# Editing a three-helix minibinder against a trafficking protein

The target is a trafficking protein particle complex subunit 2-like protein from Parabasalia, possibly a single domain of it. Its relatives belong to the TRAPP complexes, which help direct vesicle traffic inside cells. The binder is a minibinder of 74 residues.

Target sequence: MFAVIGSNNLLFSLEMPSIDPSAADKMYQYQFMLYSSLDALDFSDPTAFHECIDTVDSNNISAYVTAGKTVFLLVHPRKKSDSIKKFFKHVHKAYTELLMNPFYQVGSIIENEKFKNTVLECSNLITG

Starting binder sequence: SKREKRIRKYSKQFFQMRNLEELRKDRVILKRLHKKKKESPDADSPYNKRIIKYVELQLELVEKVIAEKEAAQN

This is the structural model for those sequences.
């Protein structure tokens, strides 16, 4: 499961069955884990990539914090760190391209279909 | 608590992103999950108690969002 969190809002949420085939049965449990894991982030820390901010059962939660303090979150079955980092960097590029759209207001809900399709395509980078 | 307020906020925002058809399916799934967890032999474990409490919160929220969206259709 992948999510984008703004300063006060959930901006985007997407199930990723390609990396976790049990996601449909556990989506609501993953949401609880994702939202709880935000306590582990220190926004004074300049580090963008966080390999594992929380662990629940056989899953890790990874995070990517943008310069603008937008947070990308991913629940995954302990996939390789380098592949998760590569995924986040490609998704971050797609996010910065979305921000260049003058009709998109930063911090609003992400309804952009190109962004959604890019996240789904980038999920193929996640190996382990 | 601060964590509980955050979980409630993001859970409601998730449901607010969904249309009524999706929300009605969410409600069915959540009711089924709640029953399954309460009837489990492990229902009294500390972990499963937290999951049951969270599912009860999500059921409250999904009903509220359904009611809000149905009212907005009128």
């Amino acid at each position: 499961m992948f999510a984008v969190i703004g300063s006060n809002n959930l901006l985007f949420s997407l199930e990723m069955p390609s990396i976790d085939p049990s996601a449909a049965d556990k989506m609501y449990q993953y949401q609880f884990m994702l939202y709880s894991s935000l306590d582990a982030l220190d926004f004074s820390d300049p580090t963008a990539f966080h390999e594992c901010i929380d662990t629940v059962d056989s899953n890790n939660i990874s995070a990517y914090v943008t310069a603008g303090k937008t947070v990308f979150l991913l629940v995954h079955p302990r996939k390789k760190s380098d592949s998760i980092k590569k995924f986040f960097k490609h998704v971050h590029k797609a996010y910065t391209e979305l921000l260049m759209n003058p009709f998109y207001q930063v911090g609003s809900i992400i309804e952009n279909e190109k962004f959604k399709n890019t996240v789904l395509e980038c999920s193929n980078l996640i190996t382990g | 608590s601060k964590r509980e307020k955050r979980i409630r906020k993001y859970s409601k925002q998730f449901f607010q992103m969904r249309n009524l058809e999706e929300l009605r399916k969410d409600r069915v799934i959540l009711k089924r999950l709640h029953k399954k967890k309460k009837e489990s032999p492990d229902a009294d474990s500390p972990y499963n108690k937290r999951i049951i409490k969270y599912v009860e919160l999500q059921l409250e929220l999904v009903e509220k969002v359904i009611a809000e969206k149905e009212a907005a259709q009128n």

Everything here, structures and outcomes alike, is computed: none of these binders has been made or tested, and every effect on binding is a prediction. Each edit is tried on the current lead and carried forward only if the variant is predicted to bind better.

## The site

Most of the target's contact surface is helical, running from Ala24 to Asp39. It offers aromatic side chains (Tyr28, Phe32, Tyr35), polar Gln31 and acidic Asp39. Beside it lies a strand with Asn9, Leu10 and Leu11, next to the loop residue Asn8.

In the starting model, the binder's helix 1 does much of the work. Its Arg3 and Arg6 form salt bridges with target Asp39, Lys9 and Gln13 hydrogen-bond near target Asn8 and Asn9, and Tyr10 packs between the strand and the helix. Binder helices 2 and 3 cover target Tyr28, Gln29, Gln31 and Phe32.

## Tyr10Trp with Tyr54Asp

For binding to the target, the pair Tyr10Trp and Tyr54Asp is predicted to be strongly detrimental, so the starting design remains the current lead. Binder Tyr10, in helix 1, packs on target Ile5, Asn9, Leu10, Tyr35 and Leu38; binder Tyr54, in helix 3, packs on target Phe32. The model of the variant is too uncertain to show what replaces these contacts. One plausible factor is aspartate's charge, a poor match for an aromatic neighbor, but the edits were not separated.

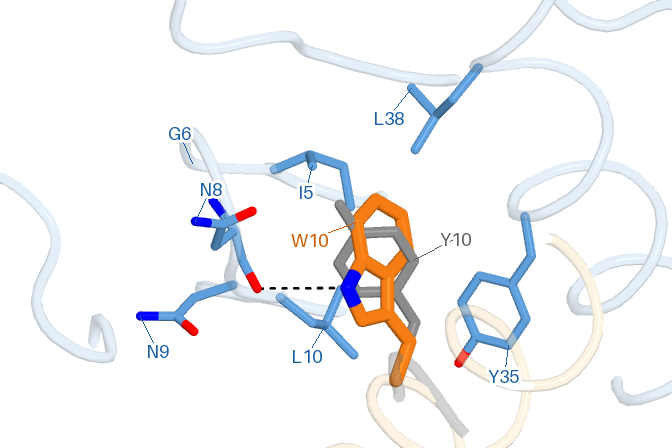
Tyr10Trp, with the old side chain in gray, the new one in orange, and target residues including Asn9, Leu10 and Tyr35 in blue. These views use one predicted model apiece and draw its polar contacts as dashes; a bond that most other predictions lack is treated as absent in the text.

## Gln13Met

Binding to the target is what is assessed for the Gln13Met variant, and it is predicted to bind less strongly than the current lead, which stays. Binder Gln13, in helix 1, hydrogen-bonds to target Asn9 and to the backbone of target Leu10. Methionine still packs on both residues but makes neither hydrogen bond. The likely cost is that lost polar pairing, which a nonpolar side chain cannot replace.

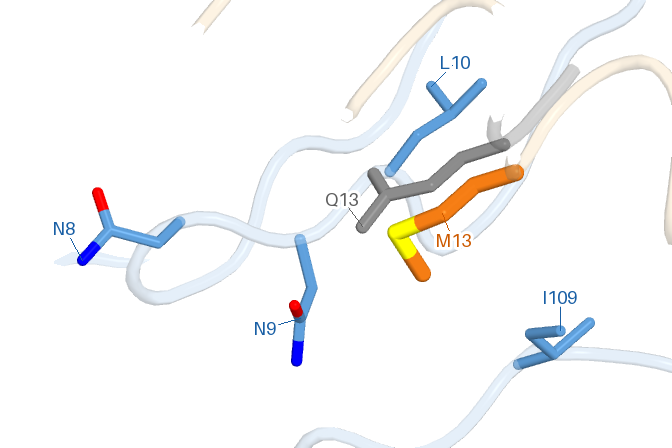
Gln13Met beside target Asn8, Asn9, Leu10 and Ile109.

## Lys53Ala

Engagement of the target by the Lys53Ala variant is predicted to intensify, and this variant becomes the current lead. Position 53, in helix 3, has no steady target contact before or after the edit. Elsewhere, binder Lys9 gains a hydrogen bond to target Asn9 and binder Tyr10 gains one to target Asn8, while binder Gln58 loses its contacts with target Tyr28 and Gln31. These distant shifts do not clearly explain the gain.

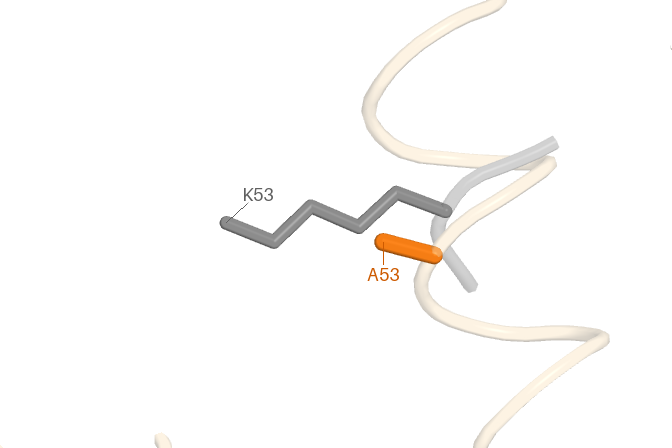
Lys53Ala, at a position with no target residue close enough to be drawn.

## Asp26Tyr with Leu30Ile

Set against the current lead, the variant carrying Asp26Tyr and Leu30Ile is predicted to underperform by a wide margin, and the lead is kept. In helix 2, binder Asp26 hydrogen-bonds to and packs on target Tyr28, and binder Leu30 packs on the same tyrosine. The new Tyr26 turns to target Glu15 and Met27, and Ile30 also moves to Met27. Losing the shared hold on target Tyr28 probably hurts, though the two edits cannot be told apart.

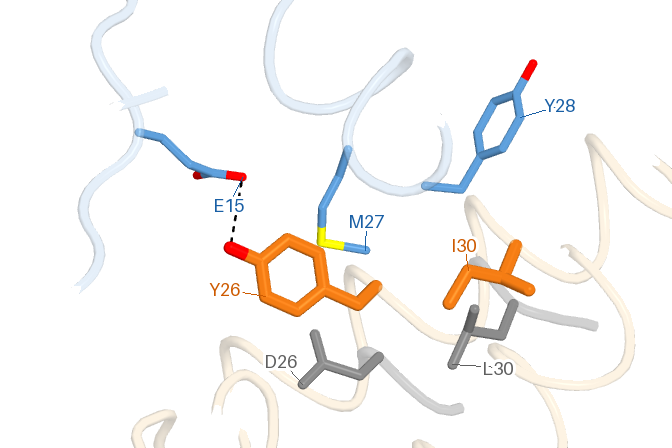
Asp26Tyr and Leu30Ile near target Glu15, Met27 and Tyr28.

## Glu22Gln

For binding to the target, Glu22Gln is predicted to be about neutral; the current lead is unchanged. Binder position 22, in helix 2, has no steady target contact with either side chain. Glutamine removes a negative charge while keeping a similar size, and with no target partner nearby, that change probably has little to act on.

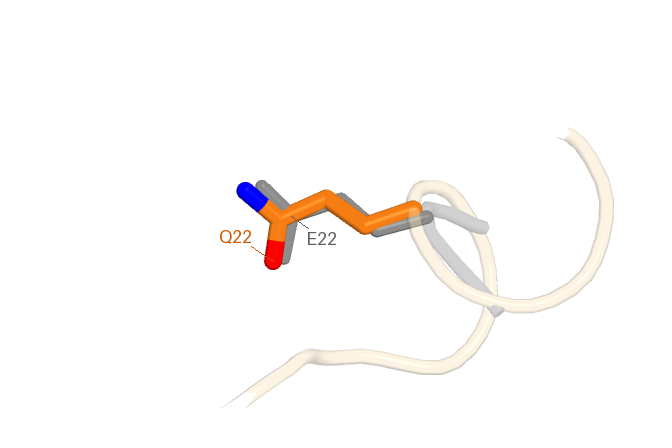
Glu22Gln, with no target residue close enough to be drawn.

## Tyr54Ile

Assessed for binding to the target, the Tyr54Ile variant is predicted to bind far less strongly than the current lead, which stays. In this lead, binder Tyr54 packs on target Tyr28, Gln31 and Phe32 and hydrogen-bonds to Gln31. Isoleucine keeps only the packing on Phe32. It is nonpolar but smaller and has no aromatic ring, so it probably cannot cover the same surface.

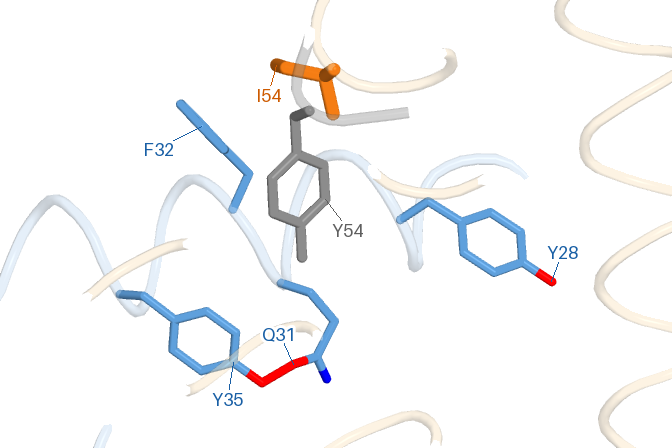
Tyr54Ile facing target Tyr28, Gln31, Phe32 and Tyr35.

## Arg6Leu

Engagement of the target by the Arg6Leu variant is predicted to wane, so the edit is not carried forward. Binder Arg6, in helix 1, packs on target Leu38 and forms a salt bridge with target Asp39. Leucine only packs on Asp39. Binder Lys2 picks up a salt bridge to that aspartate, but this does not rescue the predicted binding. The likely problem is an uncharged side chain set against an acidic one.

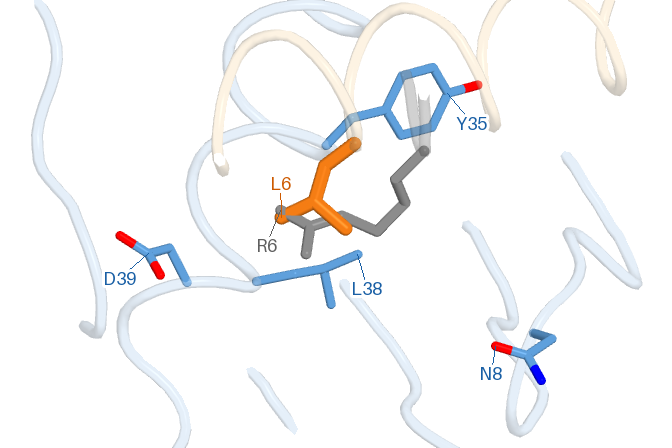
Arg6Leu near target Asn8, Tyr35, Leu38 and Asp39.

## Arg3Tyr with Ser11Ile

The variant combining Arg3Tyr and Ser11Ile is predicted to fall behind the current lead, which remains in place. Near the start of helix 1, binder Arg3 forms a salt bridge with target Asp39; tyrosine merely packs there. Binder Ser11, which makes only marginal contact with target Tyr35, becomes an isoleucine that packs on it. The lost charge pairing may outweigh the added packing, but the pair does not show which edit is responsible.

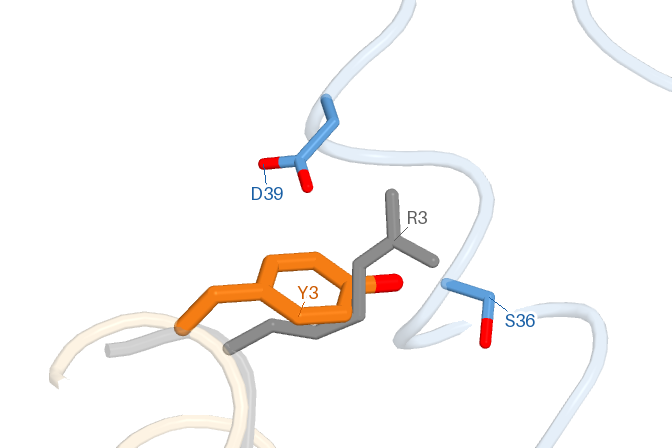
Arg3Tyr beside target Ser36 and Asp39.

## Lys9Phe with Asp26Asn

For binding to the target, Lys9Phe together with Asp26Asn is predicted to be strongly detrimental, and the current lead stands. Binder Lys9, in helix 1, hydrogen-bonds to the backbone of target Asn8 and to target Asn9; phenylalanine can only pack on them. In helix 2, Asn26 keeps the hydrogen bond to target Tyr28 but loses the packing. A nonpolar ring among polar asparagines is a plausible part of the trouble, though the edits were not tested apart.

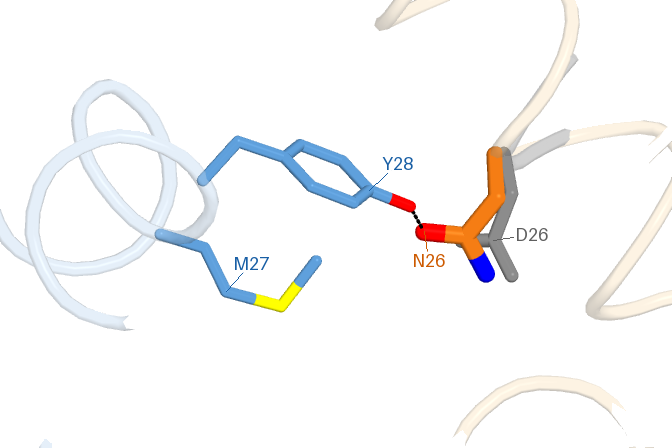
Asp26Asn near target Met27 and Tyr28.

## Tyr54Asn

Binding to the target is again the question for the Tyr54Asn variant, and it is predicted to bind less strongly than the current lead, which is retained. Asparagine keeps the packing on target Phe32 but loses binder Tyr54's contacts with target Tyr28 and Gln31, including the hydrogen bond to Gln31. Being polar does not make up for being small and lacking a ring, which is probably why it falls short.

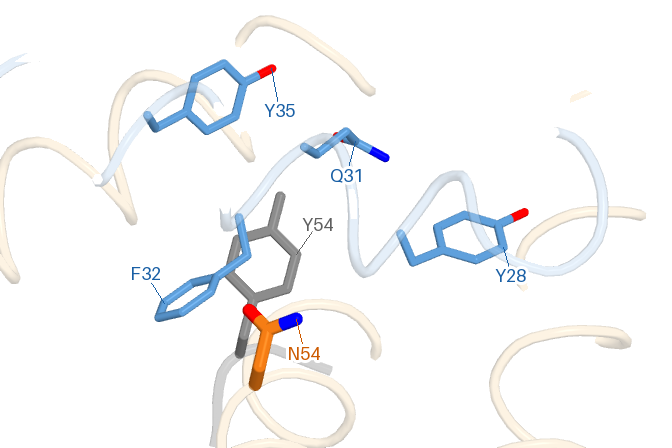
Tyr54Asn facing target Tyr28, Gln31, Phe32 and Tyr35.

## Arg6Met

Engagement of the target by the Arg6Met variant is predicted to weaken greatly, so the current lead does not change. Methionine preserves the packing on target Leu38 but not binder Arg6's salt bridge with target Asp39. Binder Lys9 and Tyr10 also lose their hydrogen bonds to target Asn9 and Asn8. A long, flexible side chain without a charge appears not to be enough at this position.

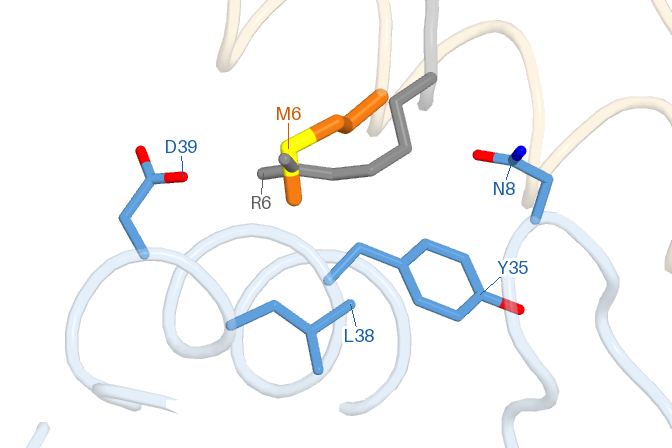
Arg6Met near target Asn8, Tyr35, Leu38 and Asp39.

## Arg3Tyr with Gln13Ile

Measured against the current lead, the variant with Arg3Tyr and Gln13Ile is predicted to be much the weaker, and it is set aside. Tyr3 trades the salt bridge with target Asp39 for a hydrogen bond to, and packing on, target Ser36. Ile13 gives up binder Gln13's contacts with target Asn9 and Leu10 and packs on target Ile109 instead. Both edits remove polar or charged pairings, a likely cause of the loss, but their shares remain unknown.

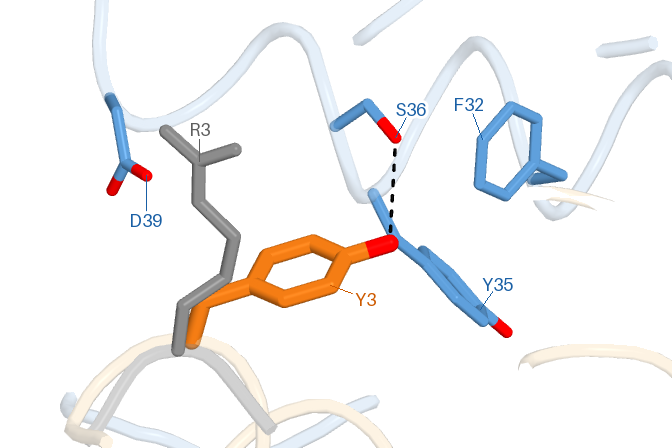
Arg3Tyr near target Phe32, Tyr35, Ser36 and Asp39.

## Tyr54Phe

For binding to the target, Tyr54Phe is predicted to be beneficial, and the variant becomes the current lead. The edit removes only the hydroxyl group, and with it the hydrogen bond to target Gln31. The ring still packs on target Tyr28, Gln31 and Phe32, and now on Tyr35 as well. In this largely aromatic setting, the ring probably matters more than the hydroxyl.

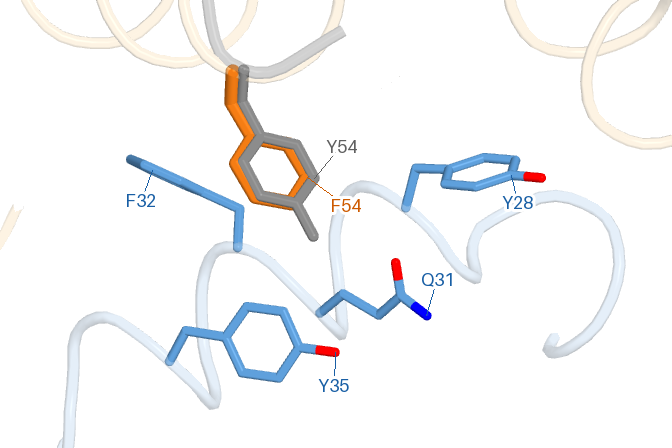
Tyr54Phe facing target Tyr28, Gln31, Phe32 and Tyr35.

## Phe15Leu with Ile51Leu

Assessed for binding to the target, the variant pairing Phe15Leu with Ile51Leu is predicted to bind more strongly than the current lead and replaces it. In helix 1, Leu15 keeps the packing on target Tyr28; in helix 3, Leu51 keeps the packing on target Phe32. Binder Phe14 gains packing on target Leu10 and Tyr28. The contacts at the edited positions hardly change, so they neither explain the gain nor assign it to one edit.

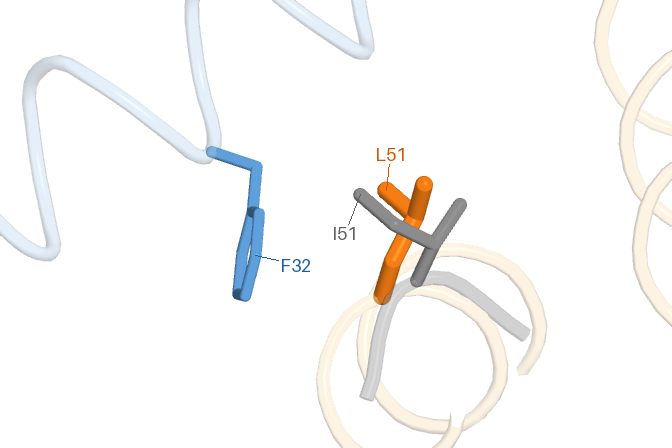
Ile51Leu packing near target Phe32.

## Leu51Arg

Engagement of the target by the Leu51Arg variant is predicted to drop sharply, so leucine stays in the current lead. Arginine still packs on target Phe32 and adds a salt bridge with target Asp57. Even so, the new charge pairing does not offset the damage. Placing a charged side chain where a nonpolar one met an aromatic ring is the likely cost.

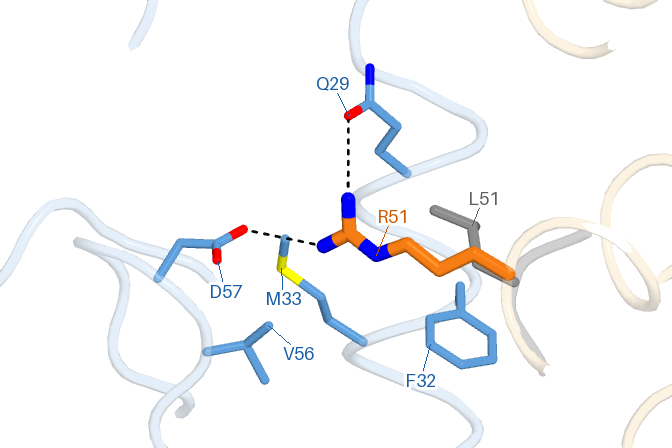
Leu51Arg among target Gln29, Phe32, Met33, Val56 and Asp57.

## Arg18Val with Ile29Leu

The variant carrying Arg18Val and Ile29Leu is predicted to do worse than the current lead, which is kept. Binder Arg18, in the loop after helix 1, packs on target Met27, and the shorter valine does not reach any steady contact. Binder Ile29, in helix 2, only grazes target Ala24, Asp25 and Tyr28; leucine has no steady contact. The lost reach at position 18 may contribute, but the edits came together.

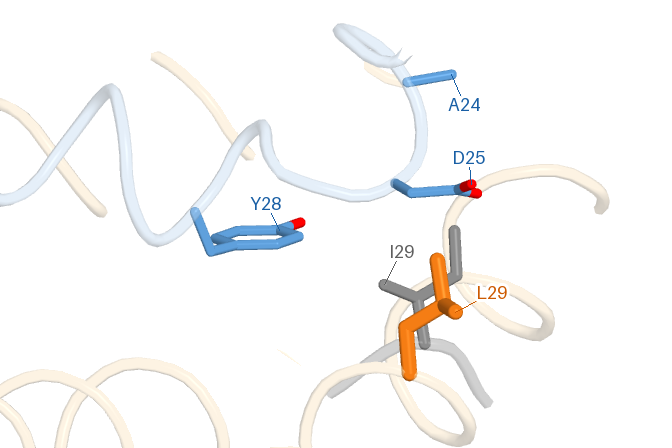
Ile29Leu near target Ala24, Asp25 and Tyr28.

## Arg6Ile

For binding to the target, Arg6Ile is predicted to be detrimental, and the current lead remains. Binder Arg6 here hydrogen-bonds to the backbone of target Tyr35 and forms the salt bridge with target Asp39. Isoleucine has no steady target contact. With neither charge nor hydrogen-bonding ability in its side chain, it probably leaves both partners unsatisfied.

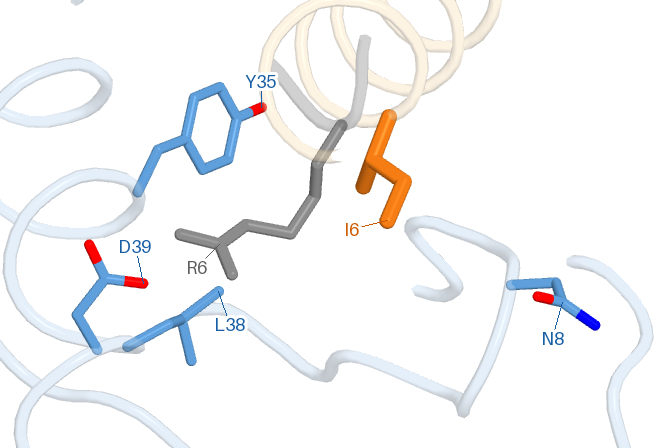
Arg6Ile near target Asn8, Tyr35, Leu38 and Asp39.

## Ser11Val

Assessed for binding to the target, the Ser11Val variant is predicted to bind less strongly than the current lead, so serine is retained. Valine packs on target Tyr35, which binder Ser11 only brushes. Meanwhile, binder Phe54 loses its packing on target Tyr28. The contacts do not settle why the prediction falls, but extra packing at position 11 evidently does not bring a predicted gain.

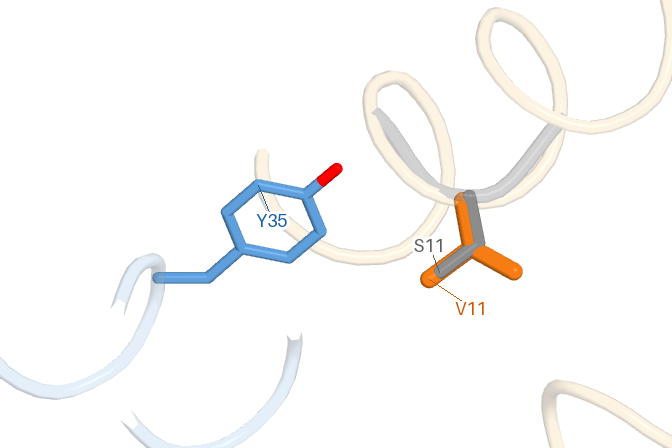
Ser11Val beside target Tyr35.

## The best design overall

The overall best is the variant that brought in Phe15Leu and Ile51Leu, on top of Lys53Ala and Tyr54Phe. It is predicted to bind far more strongly than the starting design, and its modelled interface is confident.

Best binder sequence: SKREKRIRKYSKQFLQMRNLEELRKDRVILKRLHKKKKESPDADSPYNKRLIAFVELQLELVEKVIAEKEAAQN

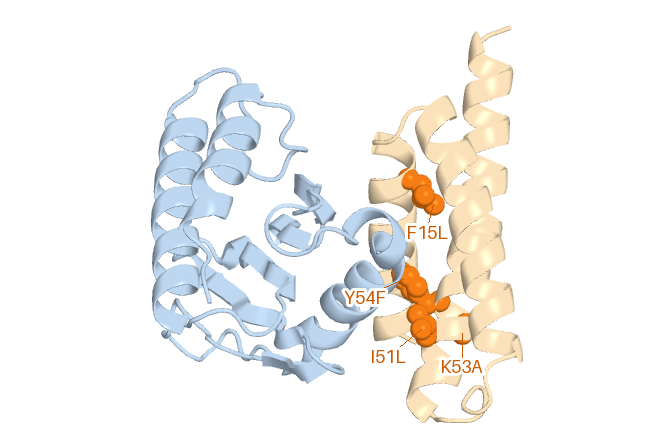
The whole complex, with the target in pale blue, the binder in pale orange, and the side chains that differ from the start as orange spheres.

## What this target wants from a binder

The predictions favor a charged and polar edge on helix 1. Arginine at position 6 is the best supported: leucine, methionine and isoleucine all lose the salt bridge to target Asp39, and all are predicted to weaken binding. Arg3 reaches the same aspartate, but its replacement by tyrosine was only tried alongside other edits. Glutamine at position 13 suits target Asn9 and the backbone of Leu10; methionine alone is predicted to be worse there, and isoleucine did poorly in a pair. Lys9 and Tyr10 complete this edge in the model, with less certain evidence because their edits were also paired.

Helix 3 calls for a different chemistry. Position 54 favors an aromatic ring against target Tyr28, Gln31, Phe32 and Tyr35, with phenylalanine ahead of tyrosine and both isoleucine and asparagine falling short. Position 51 favors a nonpolar side chain against target Phe32, and arginine is best avoided.

On helix 2, Asp26 and Leu30 both meet target Tyr28, and keeping them is the cautious choice, since their edits came in combinations. Added bulk at position 11 is not favored. Lys53Ala is a reminder that a position without a steady target contact can still shift the prediction, while Glu22Gln shows that it need not.